# Reshaping a minibinder for bone morphogenetic protein 3

The target is human bone morphogenetic protein 3.

Target sequence: QWIEPRNCARRYLKVDFADIGWSEWIISPKSFDAYYCSGACQFPMPKSLKPSNHATIQSIVRAVGVVPGIPEPCCVPEKMSSLSILFFDENKNVVLKVYPNMTVESCACR

Starting minibinder: SKDARAFYEFLMGQSLSRARKIYRRLKRLRRKFKREGKKRLYRKIVGYVRFARRAYRRLKAQQ

Folding the sequences together gives this model.
Amino acid sequence: QWIEPRNCARRYLKVDFADIGWSEWIISPKSFDAYYCSGACQFPMPKSLKPSNHATIQSIVRAVGVVPGIPEPCCVPEKMSSLSILFFDENKNVVLKVYPNMTVESCACR
Amino acid sequence: SKDARAFYEFLMGQSLSRARKIYRRLKRLRRKFKREGKKRLYRKIVGYVRFARRAYRRLKAQQ
Repeated sequence: QWIEPRNCARRYLKVDFADIGWSEWIISPKSFDAYYCSGACQFPMPKSLKPSNHATIQSIVRAVGVVPGIPEPCCVPEKMSSLSILFFDENKNVVLKVYPNMTVESCACR
Repeated sequence: SKDARAFYEFLMGQSLSRARKIYRRLKRLRRKFKREGKKRLYRKIVGYVRFARRAYRRLKAQQ
């Protein structure tokens, strides 16, 4: 029995700071939904995979087979969002900062 | 918010002295963010200040 590859999509991942050893200094949040992208960008790529024009051409050239060794496009984050983190700095002061690109909002074939 | 409630519970596990220091620091940060026009951080810190005040008052009442 063979298993069909899953299409490129956003997959669930919850990061708990205790699990990665950062809970001693991070006050809030204790966890967050990071997500990640995985899956195949197979020819023909529907618009739901959000291919770039470059990825579309790459996929066609691969499928036609005129150039050997052309890989499928990659399933990668398209839109990301930030996370505000409240934490203790080196001097035991409470700090609140915004960290960009902490959560994946959508994925695309690129 | 859920983050602010988790912060409240964290503070309820602290000494009154430490909770007071954190509450005062958060109020100072709130003033700073408002003065600097950092609207996203200001909105977030307002929630933390609210729950820190609640935790501080609860801990003080338990004395």

Every structure and binding effect described here is a computer prediction, not a measurement.

## Contacts on the target's loops and strands

The first round pairs F10Y with L41F. Binder F10 rests on target I27 and F88, while binder L41 lies along target L96, K97 and V98. Is this variant predicted to bind more tightly than the start?

No, less tightly. The complex is too uncertain to show which swap is responsible, and the start remains the working design.

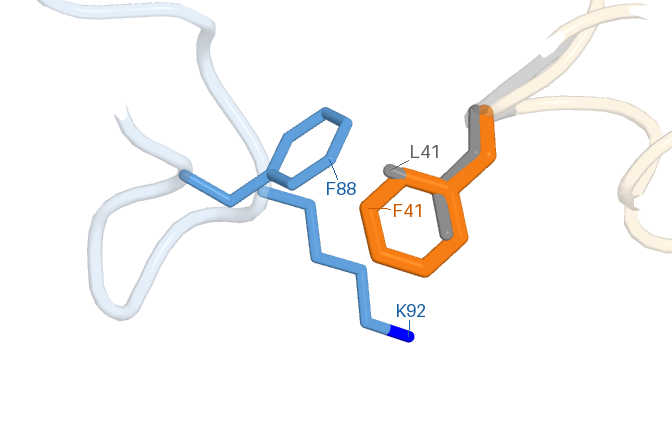
L41F near target F88 and K92, with the old binder laid onto the new pose, the old side chain gray, the new one orange and target residues blue. Here and below, any dashes link polar atoms that lie close in one sampled model; the discussion ignores those that don't recur across predictions.

Binder D3, on helix 1, touches target P29 and makes a backbone hydrogen bond to S28. Binder R25, on helix 2, leans on target V94 and hydrogen-bonds to its backbone. How do D3V and R25Q affect the computed favorability of binding?

It is essentially unaffected, so neither is kept. There is no reliable structure to explain why.

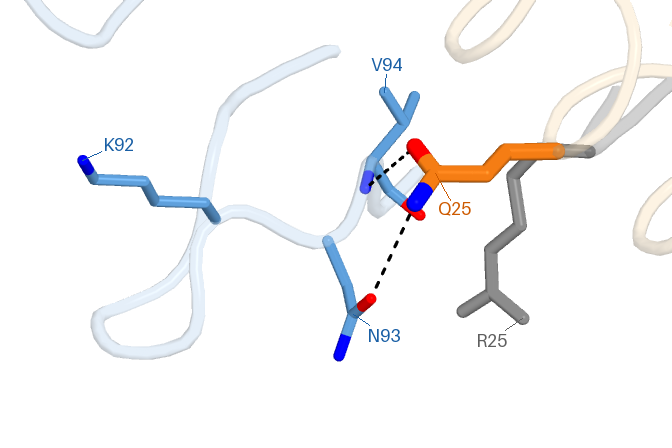
R25Q with target K92, N93 and V94.

Neither A6 on the binder's helix 1 nor K21 on its helix 2 has a lasting contact with the target. Does predicted binding survive A6E and K21R intact?

Yes, and it improves, so both join the working design. E6 lies against target K30 and hydrogen-bonds to its backbone, while R21 finds no steady partner and binder R18 leaves target F88. The new loop contact is a plausible reason, though neither swap is tested alone.

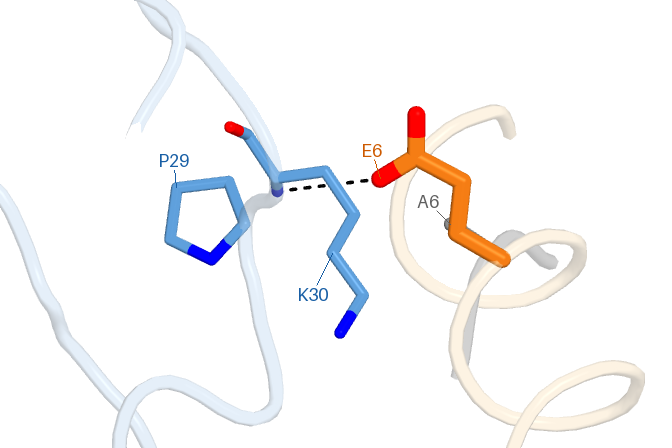
A6E with target P29 and K30.

## Helices 2 and 3 along the strands

Binder R40, on helix 3, hydrogen-bonds to target S82 and sits against V98. Does R40L help or hurt in the prediction?

Neither, and R40 stays. Leucine gives up the hydrogen bond and only grazes V98. Other contacts shuffle, perhaps in compensation: binder F10 reaches target K30, binder R18 returns to target F88, and binder L29 replaces I22 against target V94.

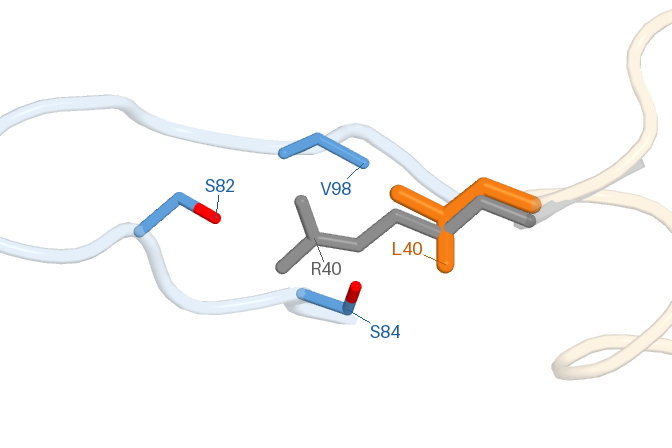
R40L with target S82, S84 and V98.

Binder K44, also on helix 3, stretches across target S84 and L96, and binder D3 now just brushes target S28 and P29. Are D3V and K44T together deleterious to modelled binding?

No, the pair is neutral and is set aside. V3 settles on target P29, while the shorter T44 keeps target L96 but loses S84. The swaps could each matter little, or they could cancel.

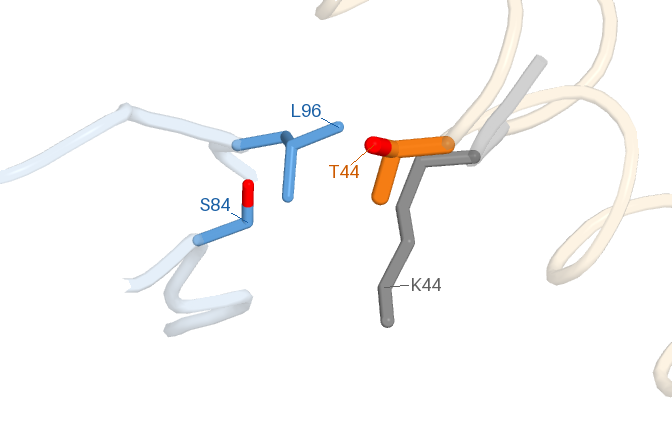
K44T with target S84 and L96.

On helix 2, binder I22 touches target V94. Is the I22F variant expected to bind more tightly than the working design?

No, less tightly. The ring reaches target I27, F88 and V94, but binder F10 loses target F88 and binder E6 no longer rests on target K30. The larger side chain may win its contacts at the expense of helix 1.

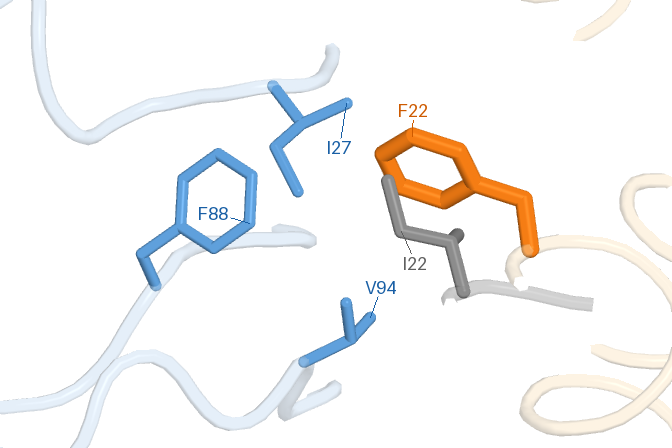
I22F with target I27, F88 and V94.

This round makes K44T alone, shortening the binder lysine that spans target S84 and L96. What happens to the computed favorability of binding?

It goes down. Threonine again holds only L96, and binder E6, F10 and I22 lose their packing against target K30, F88 and V94, respectively. Lysine's long carbon chain may help seat the binder. The comparison also suggests that D3V offsets this cost when the two come together.

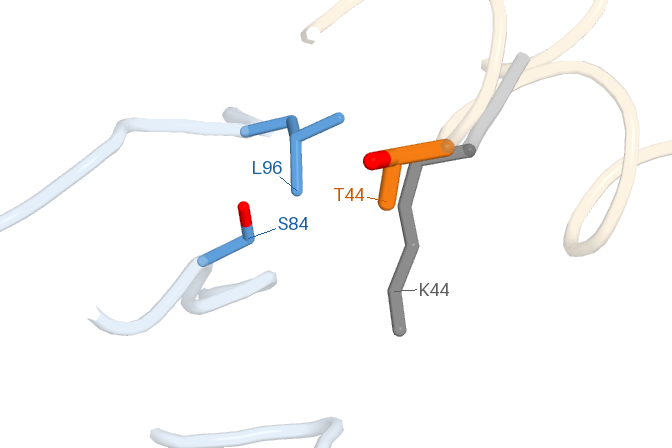
K44T on its own, with target S84 and L96.

D3I and R40K alter two binder residues: an aspartate skimming target S28 and P29, and an arginine engaging target S82 and V98. Does predicted binding come through intact?

No, it weakens. I3 rests on target P29, but K40 holds nothing steadily and binder K44 slips off target L96. A looser helix 3 could be the cause, although the two swaps cannot be separated.

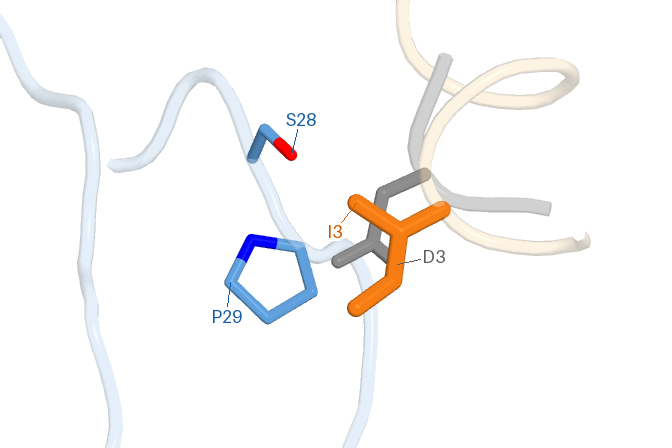
D3I with target S28 and P29.

## Aromatic side chains on helices 1 and 3

Binder F10 bridges I27 in a target loop and F88 in a target strand. Is F10W predicted to help or hurt?

It helps, and W10 enters the working design. Tryptophan keeps both partners and adds target K30, while binder L29 takes over from I22 at target V94. The broader ring system probably covers more of this largely nonpolar patch.

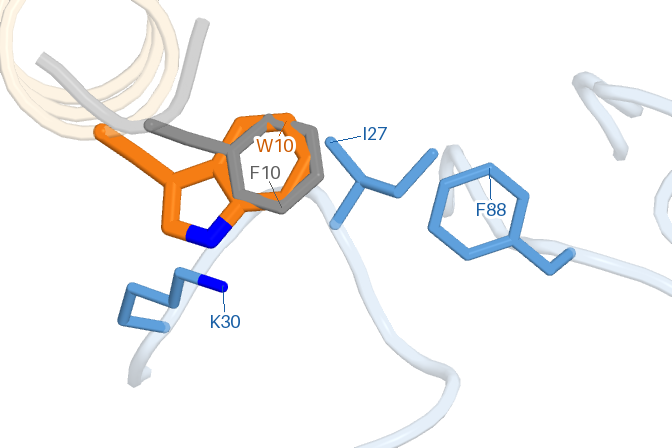
F10W with target I27, K30 and F88.

Binder W10 now spans target I27, K30 and F88. Is W10M deleterious to predicted binding?

Yes, severely. The variant cannot be placed on the target with confidence, so its contacts are unknown. Methionine is hydrophobic, but a thin, flexible chain is probably a poor substitute for a broad, rigid ring.

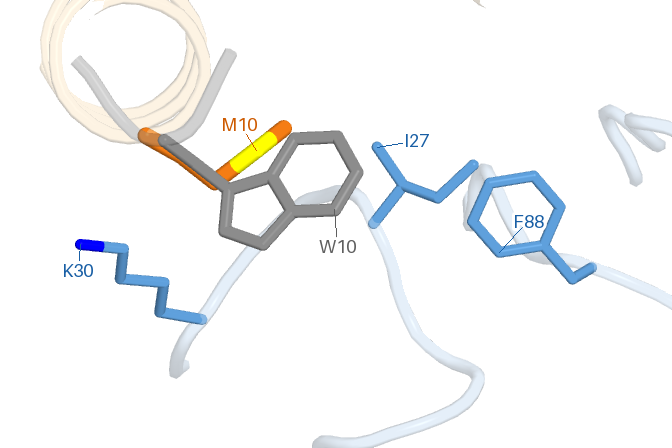
W10M with target I27, K30 and F88.

W10E changes the binder's contact with target I27, K30 and F88, and K44N changes its contact with target S84 and L96. Does the pair give tighter modelled binding?

No, far weaker, and no dependable arrangement emerges. A charge beside nonpolar side chains is usually costly, and asparagine lacks lysine's reach, so both swaps may contribute.

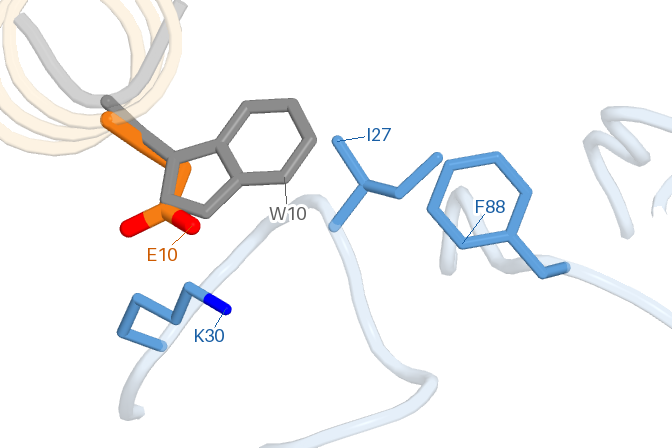
W10E with target I27, K30 and F88.

Binder Y48, on helix 3, lies against target S28 and L86 and hydrogen-bonds to S28. How does Y48R affect the predicted favorability of binding?

It drops sharply, and the new contacts are uncertain. Arginine can form hydrogen bonds too, but it probably cannot match an uncharged ring that serves both a polar loop residue and a greasy strand residue.

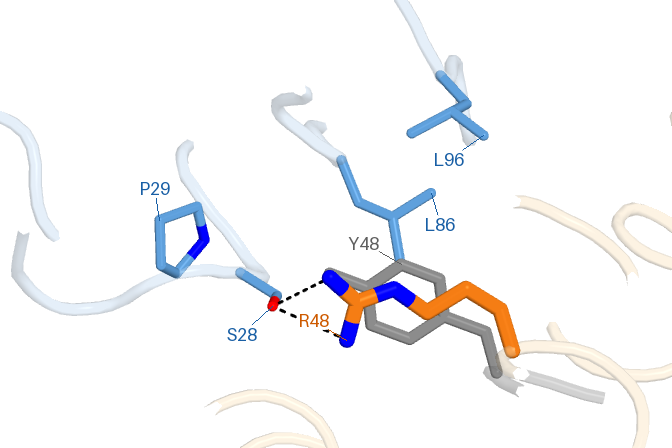
Y48R with target S28, P29, L86 and L96.

R40Y puts a ring where the binder's arginine meets target S82 and V98. Does computed binding survive intact?

Probably not: it appears to weaken. Y40 keeps V98 without the hydrogen bond to S82, while binder F7 loses target L86 and binder W10 loses target F88. Leucine sheds the same bond at no clear cost, so those distant losses are the likelier explanation.

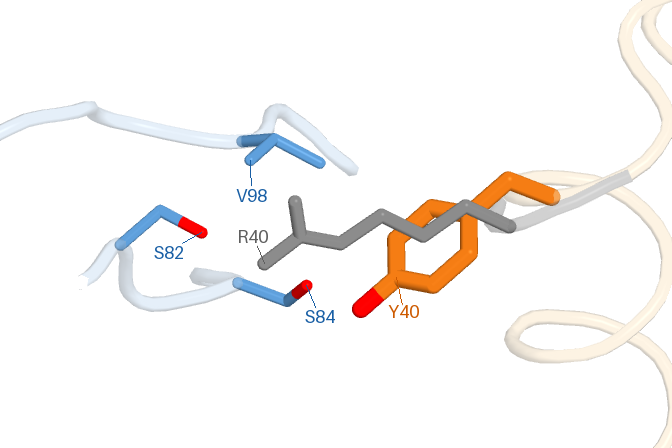
R40Y with target S82, S84 and V98.

W10M and Y48N replace two binder rings, one on target I27, K30 and F88, the other on target S28 and L86. Does the combination help or hurt predicted binding?

It hurts badly, leaving no trustworthy picture of the complex. W10M is already very costly alone, so this round says little about asparagine at position 48.

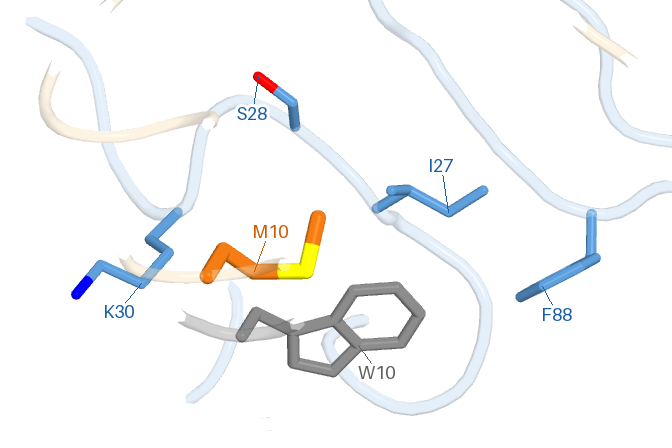
W10M with target I27, S28, K30 and F88.

## Around target P29, L86 and V94 to L96

D3V and R25Q return, now in a binder carrying E6, W10 and R21. Here D3 hardly reaches target S28 and P29, while R25 rests on target V94 and hydrogen-bonds to the backbone of target K92. Is the pair deleterious to modelled binding?

No, it is advantageous, and both swaps are kept. V3 sits on target P29, and Q25 lies against target N93 and V94, hydrogen-bonding to the V94 backbone. Binder R21 takes over the bond to target K92, and binder I22 regains target V94. The same pair is neutral in the starting design, so its value seems to depend on the intervening swaps, perhaps on having R21 nearby.

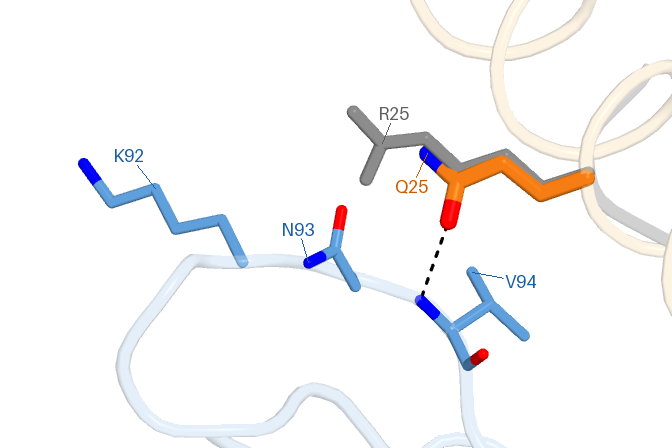
R25Q with target K92, N93 and V94.

Binder I45, on helix 3, presses against target L96. Is the I45W variant predicted to bind more tightly than the working design?

No, far less tightly, and its position on the target is unclear. Binder F33, L41 and K44 also gather around target L96, so there may be no room for tryptophan.

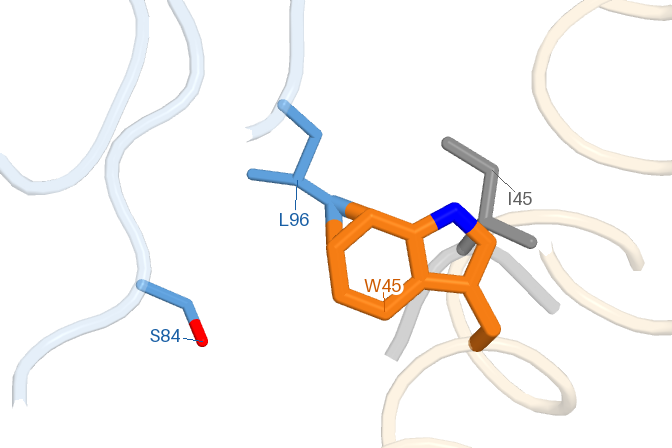
I45W with target S84 and L96.

Binder L26, on helix 2, touches target L86, and binder I45 touches target L96. How does the computed favorability of binding respond to L26N and I45M?

It falls steeply. M45 reaches both target leucines, but N26 makes only glancing contact with target L86 and V94. Binder W10 and I22 also lose target F88 and V94, respectively. A polar amide may suit this greasy surface poorly, though methionine could share the blame.

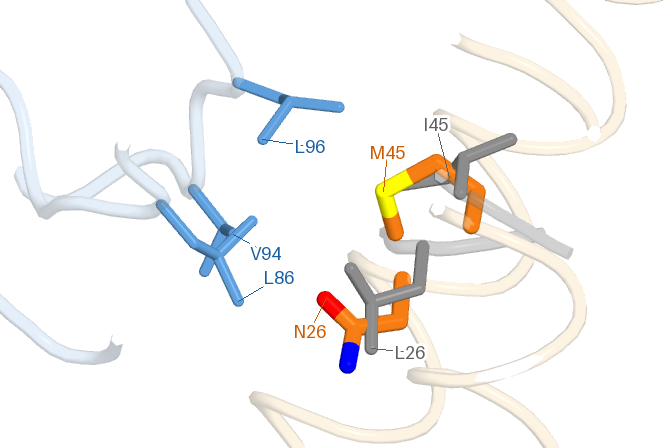
I45M and L26N with target L86, V94 and L96.

Binder F7, on helix 1, covers target I27 and L86, while binder Q25 engages target N93 and V94. Does predicted binding withstand F7W and Q25F?

No, it weakens greatly, and the modelled placement is unreliable. Tryptophan may crowd position 7, and phenylalanine cannot make glutamine's side-chain hydrogen bonds, but neither effect is isolated.

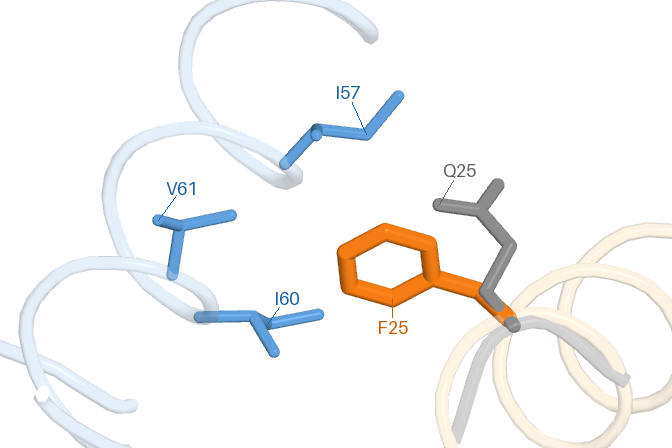
Q25F with target I57, I60 and V61, the old binder laid onto the new pose.

## The whole interface

The best design carries D3V, A6E, F10W, K21R and R25Q. It is predicted to bind far better than the start, with moderate confidence in the modelled interface.

Final sequence: SKVAREFYEWLMGQSLSRARRIYRQLKRLRRKFKREGKKRLYRKIVGYVRFARRAYRRLKAQQ

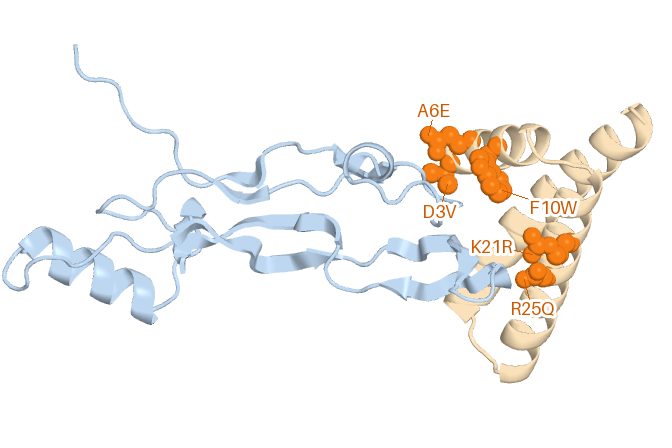
The final complex, with the target pale blue, the binder pale orange and the side chains that differ from the start as orange spheres.

The predictions favor a binder that covers the target's nonpolar I27, L86, F88, V94 and L96 with closely fitted side chains. Binder position 10 wants a broad aromatic, with tryptophan ahead of phenylalanine and far ahead of methionine. Position 48 strongly prefers tyrosine to arginine. Around them, binder F7, I22, L26, L41 and I45 supply hydrophobic packing, although positions 7, 26 and 41 are only varied in pairs.

At the edges, the favored design hydrogen-bonds to the target backbone through binder R21 and Q25, and places binder V3 and E6 against target P29 and K30. These four also arrive in pairs, so their individual worth is uncertain. Binder position 44 does better with lysine than threonine, while position 40 accepts arginine or leucine.

The predictions argue against removing the rings at binder positions 10 and 48, against bulky aromatics at 22 and 45, and, less directly, against polar side chains on the nonpolar patch. A larger residue can gain contacts of its own and still lower predicted affinity when its neighbors lose theirs.